Designing a minibinder against a Bacillales Nudix hydrolase domain-containing protein

Target sequence: MNRRRACAAIIENDSILLVKEVFPDKVMWGLPGGGLEEGESFEEAVIREVKEEVTLDVEVERLLYTGTYALGEERCYLVTKATEQRAVLGFDPEEDKLHYLADLRWFPLSSQKEHVQVAKVLSALKLDVI

Starting minibinder, 83 residues: SVEVLKKYPPIHVIAENGFKYYAEVILIRDENGEYKAVFYLFPMDDNGEVSWPHVFPIPVGKDEEISRERFKEISLELLKTLQ

The site on this Nudix protein includes a strand bearing Lys26, Val27, Met28 and Trp29, with Asp25 in the loop just before it. Binder Val50 pairs with that strand through backbone hydrogen bonds, and binder Glu49 forms a salt bridge with target Lys20. The binder also reaches the target's stretches from Tyr69 to Leu71 and from Glu114 to Gln117.

All structures and outcomes here are computed rather than measured, with each mutation judged by how favorable its predicted interface looks. Each design is made from the parent sequence, meaning the best one so far, and is compared with it. Mutations are always in the binder.

1. Problem: Glu31, in a binder loop, only grazes target Met1 and Asn2. What does the hydrophobic replacement Glu31Ile do? Solution: The modelled interaction is about as strong as before, and the parent sequence stays. Ile31 finds no lasting contact, while binder Val2 picks up one with target Met1. The glutamate probably contributes little that could be lost.

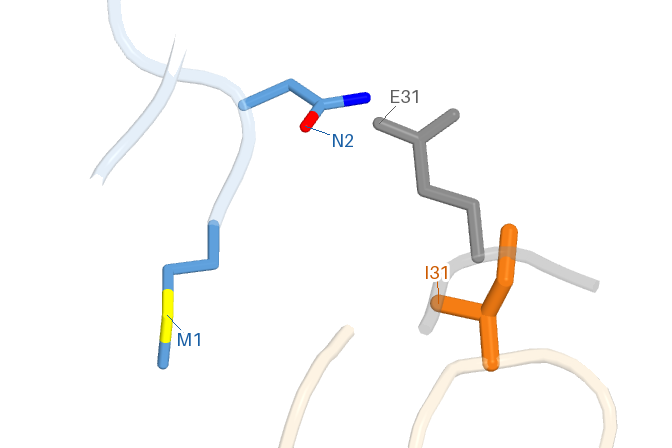
Glu31Ile, with the old side chain in gray, the new one in orange, and target Met1 and Asn2 in blue. Only one of the repeated predictions is pictured each time, with dashes for its possible hydrogen bonds; the text counts only contacts that most of the models share.

2. Problem: Tyr22, on the binder's third strand, lies against target Asp25 and Lys26 and hydrogen bonds to both the side chain and backbone of Asp25. How does Tyr22His fare? Solution: This design is a better predicted binder and becomes the parent sequence. His22 still rests against both target residues, but without the hydrogen bonds. The contacts alone do not explain the gain, though a smaller polar ring may fit more comfortably beside this loop.

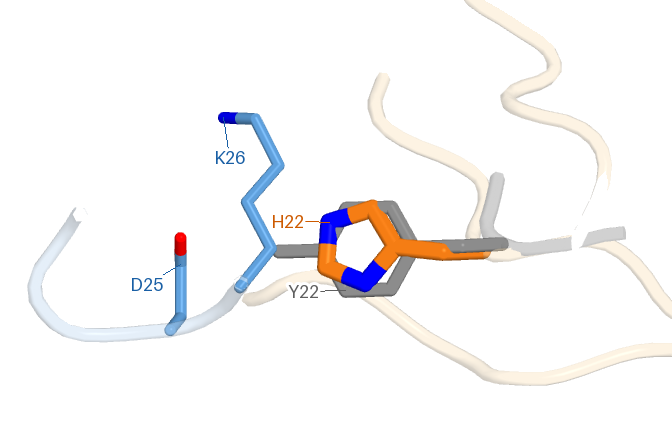
Tyr22His beside target Asp25 and Lys26.

3. Problem: Val50, on the fifth strand, touches target Lys26 and Met28 while its backbone hydrogen bonds to Val27 and Trp29. What follows from Val50Phe? Solution: The modelled interaction gets much weaker, so valine is kept. The binder can no longer be placed reliably on the target, which leaves the new contacts unknown. Valine is compact and favors strand geometry, and a phenyl ring plausibly holds the two backbones too far apart to pair.

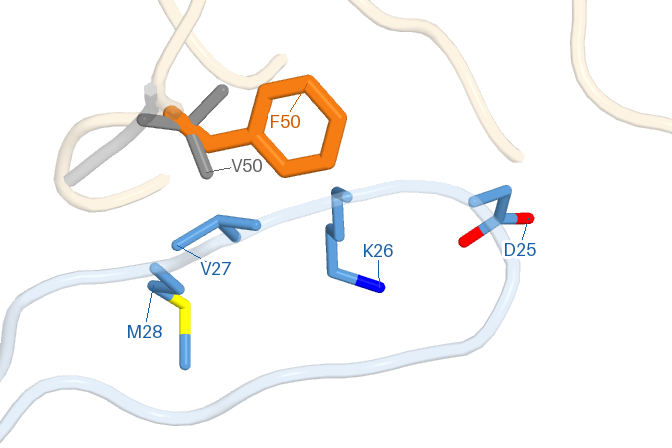
Val50Phe laid onto the parent's pose, with target Asp25, Lys26, Val27 and Met28.

4. Problem: Phe42, on the fourth strand, also rests against target Lys26 and Met28. What happens when Phe42Leu trades its ring for a branched aliphatic chain? Solution: The result is a poorer predicted binder, and the mutation is dropped. Leu42 reaches the same target residues, so the difference may lie in how well it covers them. A broad aromatic face probably suits the methionine and the hydrocarbon part of the lysine better than leucine does.

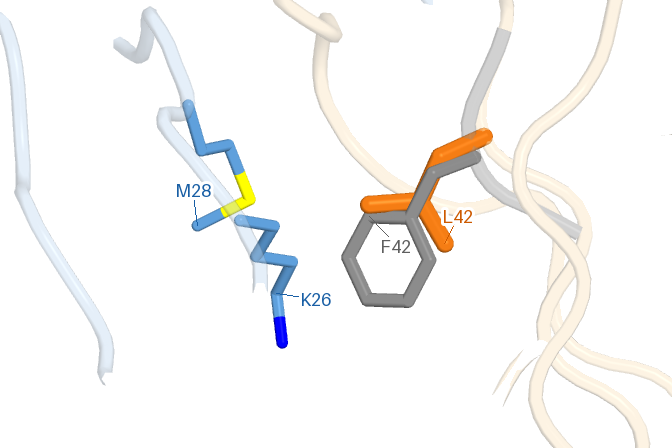
Phe42Leu next to target Lys26 and Met28.

5. Problem: Glu24, on the third strand, forms a salt bridge with target Lys26 but also sits near the negative charge of target Asp25. What is the effect of Glu24Trp? Solution: Predicted binding becomes far weaker, and Glu24 stays. No dependable pose emerges for this design. Tryptophan removes the repulsion but cannot form the salt bridge, and it brings a large ring to a charged patch. Either the lost charge pair or the added bulk could be responsible.

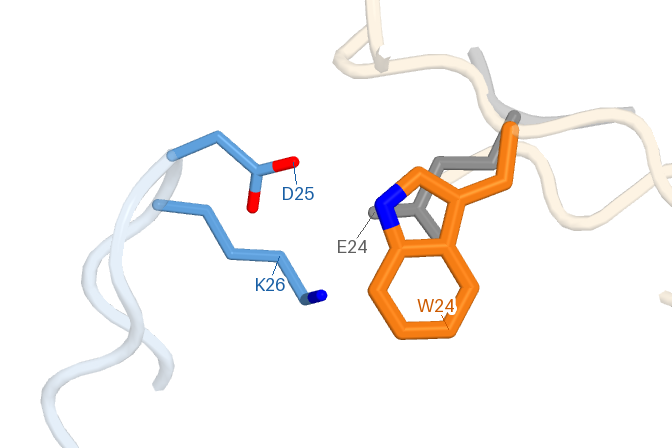
Glu24Trp superimposed on the parent's pose, with target Asp25 and Lys26.

6. Problem: Tyr40, on the fourth strand, leans on target Ala70. How does the much smaller side chain of Tyr40Ser compare? Solution: The modelled interaction gets much stronger, and this design is the new parent sequence. Ser40 only brushes Ala70, but the contacts around it shift. Binder Val38 moves from target Leu71 to Ala70, binder Ile28 leaves Leu71, and binder Val2 meets target Asn2. Binder Lys7 also comes near the like charge of target Lys26. Removing the ring may let the whole binder settle into a better position.

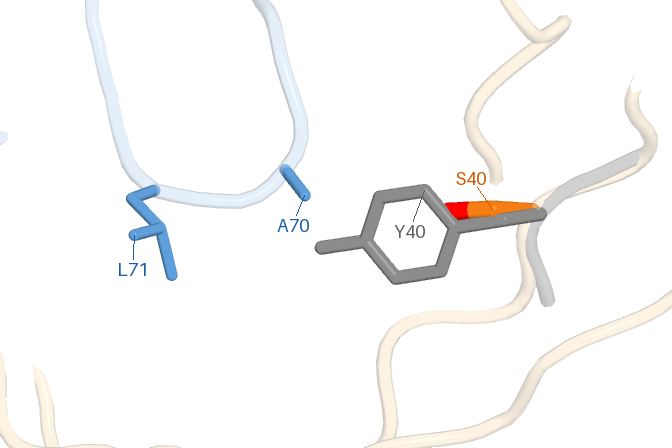
Tyr40Ser with target Ala70 and Leu71.

7. Problem: Val38, on the fourth strand, now sits against target Ala70. Does the extra carbon of Val38Ile matter? Solution: Predicted binding is essentially unchanged, and valine remains. Ile38 makes the same contact, which suggests that either of these branched, strand-favoring residues serves here.

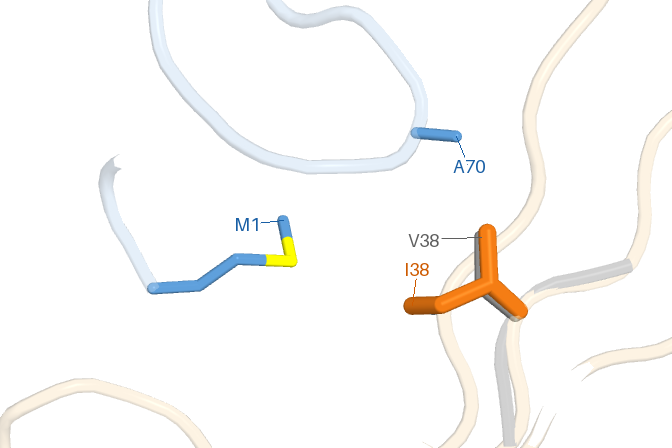
Val38Ile with target Met1 and Ala70.

8. Problem: Val2, in the binder's opening loop, contacts target Asn2, Arg3 and Leu71, and its backbone hydrogen bonds to Arg3. What does a negative charge do in Val2Glu? Solution: The design is neither a better nor a poorer predicted binder and is not carried forward. Glu2 has no persistent partner, but binder Glu3 now lies against target Arg3, and binder Glu24 against target Lys26. These contacts may make up for the loss.

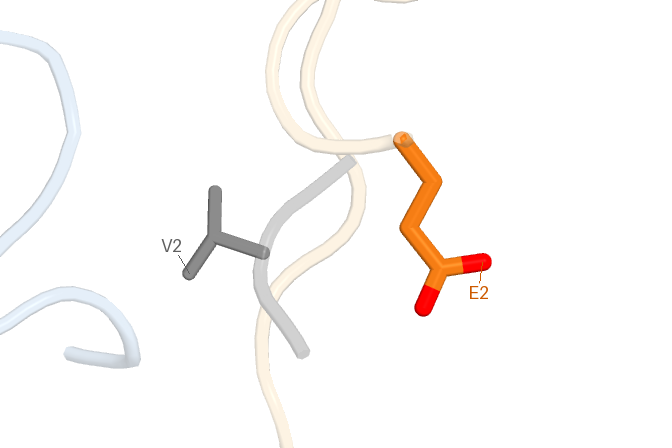
Val2Glu, with the parent binder laid onto the new pose and no target residue near enough to draw.

9. Problem: In the current parent sequence, loop residue Glu31 rests against target Asn2. What comes of shortening it with Glu31Asp? Solution: The modelled interaction holds about level, so the parent sequence is retained. Asp31 makes a backbone hydrogen bond to Asn2. Since isoleucine also makes little difference here, the side chain at this position seems to count for little.

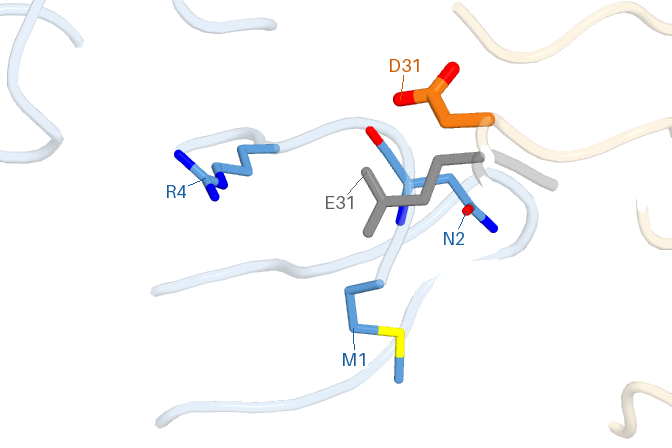
Glu31Asp near target Met1, Asn2 and Arg4.

10. Problem: Pro10, in a binder loop, touches target Asp25. How does the polar replacement Pro10Asn perform? Solution: It makes a poorer predicted binder, and proline is kept. Asn10 preserves the contact and adds a hydrogen bond to Asp25. Binder Val4 also meets target Leu71, and binder Asp30 hydrogen bonds to the backbone of target Met1. These added contacts do not account for the decline. Proline's rigid ring may help hold the loop in shape.

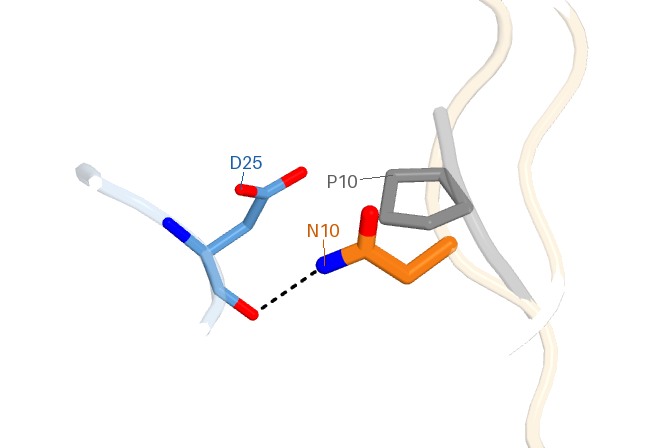
Pro10Asn beside target Asp25.

11. Problem: Ser51, in the loop after the fifth strand, lies against target His115. What happens when Ser51Ala removes its hydroxyl group? Solution: Little changes in the modelled interaction, and serine stays. Ala51 still touches His115, so the hydroxyl appears unnecessary for this contact.

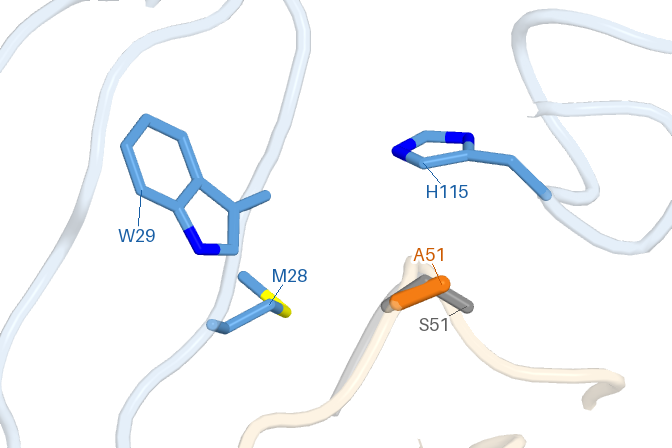
Ser51Ala with target Met28, Trp29 and His115.

12. Problem: Ala37, on the fourth strand, has no consistent contact with the target. What does Ala37Phe bring? Solution: The modelled interaction gets stronger, and the mutation joins the parent sequence. Phe37 has no consistent target contact either. Elsewhere, binder Lys7 loses its salt bridge with target Asp25, but like charges also separate: binder Lys7 from target Lys26, and binder Glu24 from target Asp25. The benefit is presumably indirect, perhaps through altered packing within the binder that eases these repulsions.

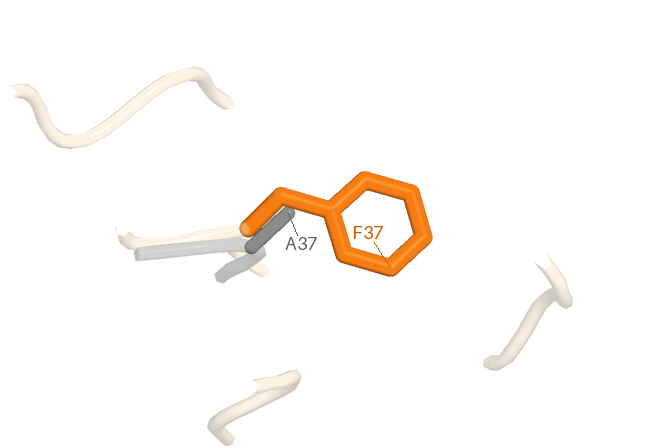
Ala37Phe, with no target residue close enough to be shown.

13. Problem: Its neighbor on the fourth strand, Lys36, likewise lacks a regular target partner. How does Lys36Tyr turn out? Solution: This is about as good a predicted binder as the parent sequence, which stays in place. Tyr36 forms no stable contact, so the new ring apparently adds nothing to the interface.

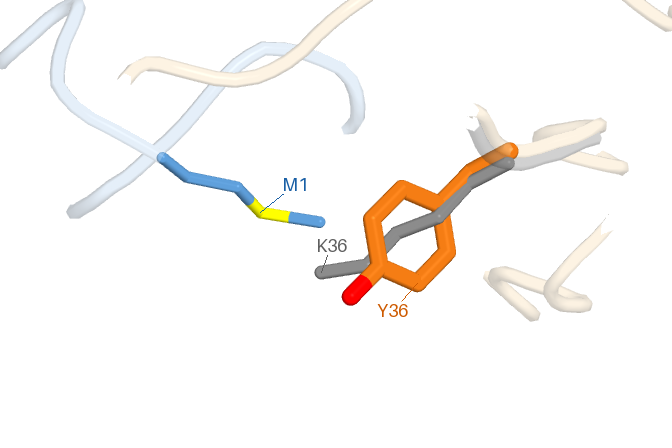
Lys36Tyr with target Met1.

14. Problem: Val55, on the sixth strand, nestles against target Tyr69 and Ala70. What is the result of Val55Ile? Solution: Predicted binding stays much the same, and the mutation is set aside. Ile55 keeps both partners. As at binder position 38, there seems to be room for another carbon but no reward for it.

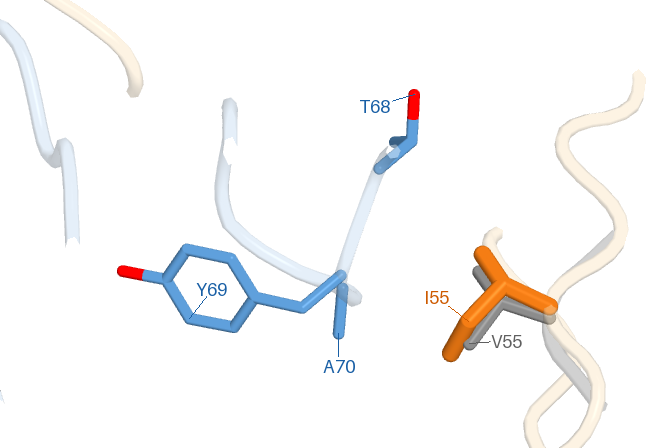
Val55Ile alongside target Thr68, Tyr69 and Ala70.

15. Problem: The ring of Phe42 still lies against target Lys26 and Met28. What happens when Phe42Asp puts an acid near that lysine? Solution: The design is a far poorer predicted binder, so phenylalanine remains. Its placement is too uncertain for contacts to be read. Aspartate offers little nonpolar surface, and its charge is costly to bury beside methionine. Together with the leucine result, this suggests that the position needs a large hydrophobic side chain.

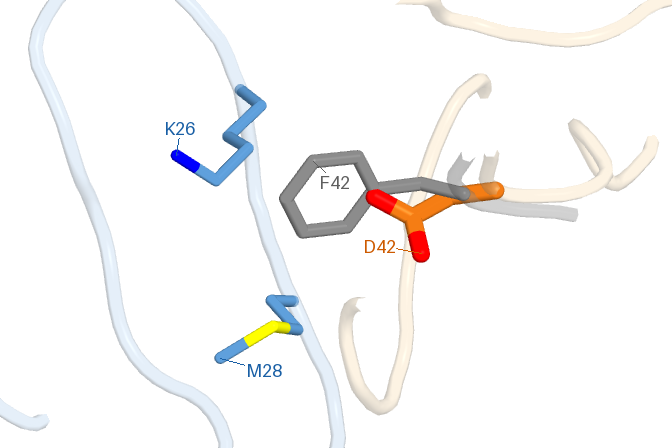
Phe42Asp overlaid on the parent's pose, with target Lys26 and Met28.

16. Problem: His54, on the sixth strand, contacts Val116 in a target helix. Does the larger ring of His54Tyr change anything? Solution: The strength of the modelled interaction hardly moves, and histidine is retained. Tyr54 meets the same valine, and either ring probably covers it adequately.

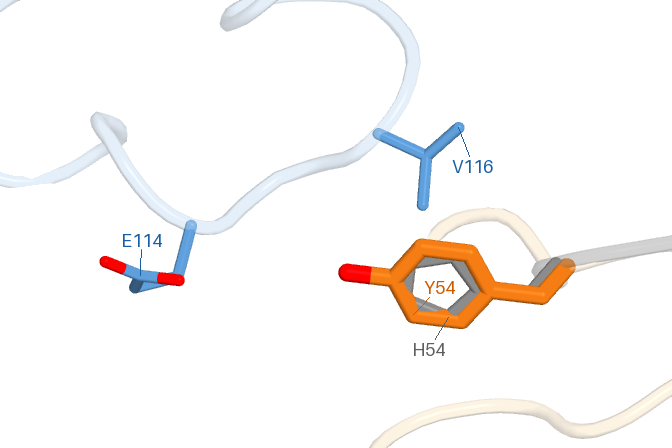
His54Tyr near target Glu114 and Val116.

17. Problem: Loop residue Ser51 continues to touch target His115. How does the longer, hydrophobic side chain of Ser51Leu fare? Solution: It gives a comparable predicted binder, and the parent sequence is unchanged. Leu51 reaches target Glu114 as well as His115, and binder Trp52 gains a contact with His115. With serine, alanine and leucine all performing alike, the extra contacts here seem to be worth little.

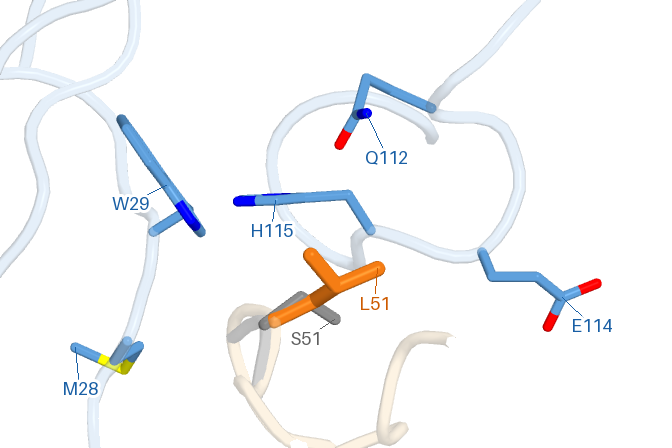
Ser51Leu with target Met28, Trp29, Gln112, Glu114 and His115.

The best design overall is design 12, which combines Tyr22His, Tyr40Ser and Ala37Phe. It is a far better predicted binder than the starting sequence, and its interface is modelled with confidence.

Final sequence: SVEVLKKYPPIHVIAENGFKYHAEVILIRDENGEYKFVFSLFPMDDNGEVSWPHVFPIPVGKDEEISRERFKEISLELLKTLQ

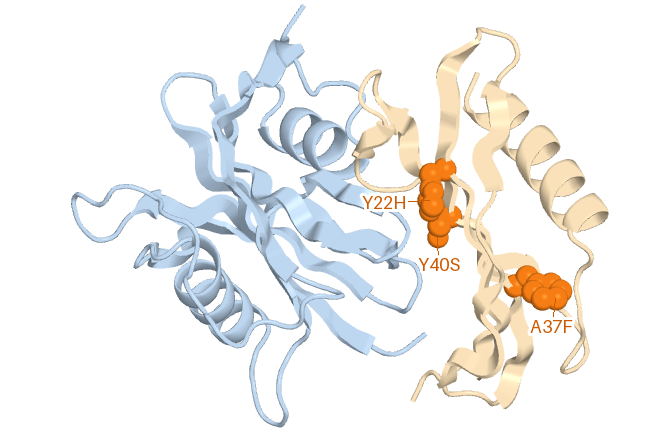
The whole final complex, with the target in pale blue, the binder in pale orange, and side chains that differ from the start as orange spheres.

What does this target want from a binder? The predictions favor a close fit along the target's stretch from Asp25 to Trp29. On the binder, that means a compact valine at position 50, where the backbones pair, and a large hydrophobic ring at 42 against target Lys26 and Met28. It also means a glutamate at 24 to pair with that lysine. Beside target Asp25, histidine is preferred to tyrosine at binder position 22 and proline to asparagine at 10, although both alternatives offer hydrogen bonds.

Near target Ala70, the predictions strongly favor a small serine over tyrosine at binder position 40, with valine or isoleucine at 38 and 55. Phenylalanine at 37 appears to help without steady target contact. Binder Glu49 keeps its salt bridge with target Lys20, and binder Trp52 lies against target Arg5, Met28, Val116 and Gln117, but neither is mutated, so their importance is untested. Binder positions 2, 31, 36, 51 and 54 tolerate the replacements tried. The changes to avoid most, according to the predictions, are a bulky ring at 50 or 24 and a short, charged side chain at 42.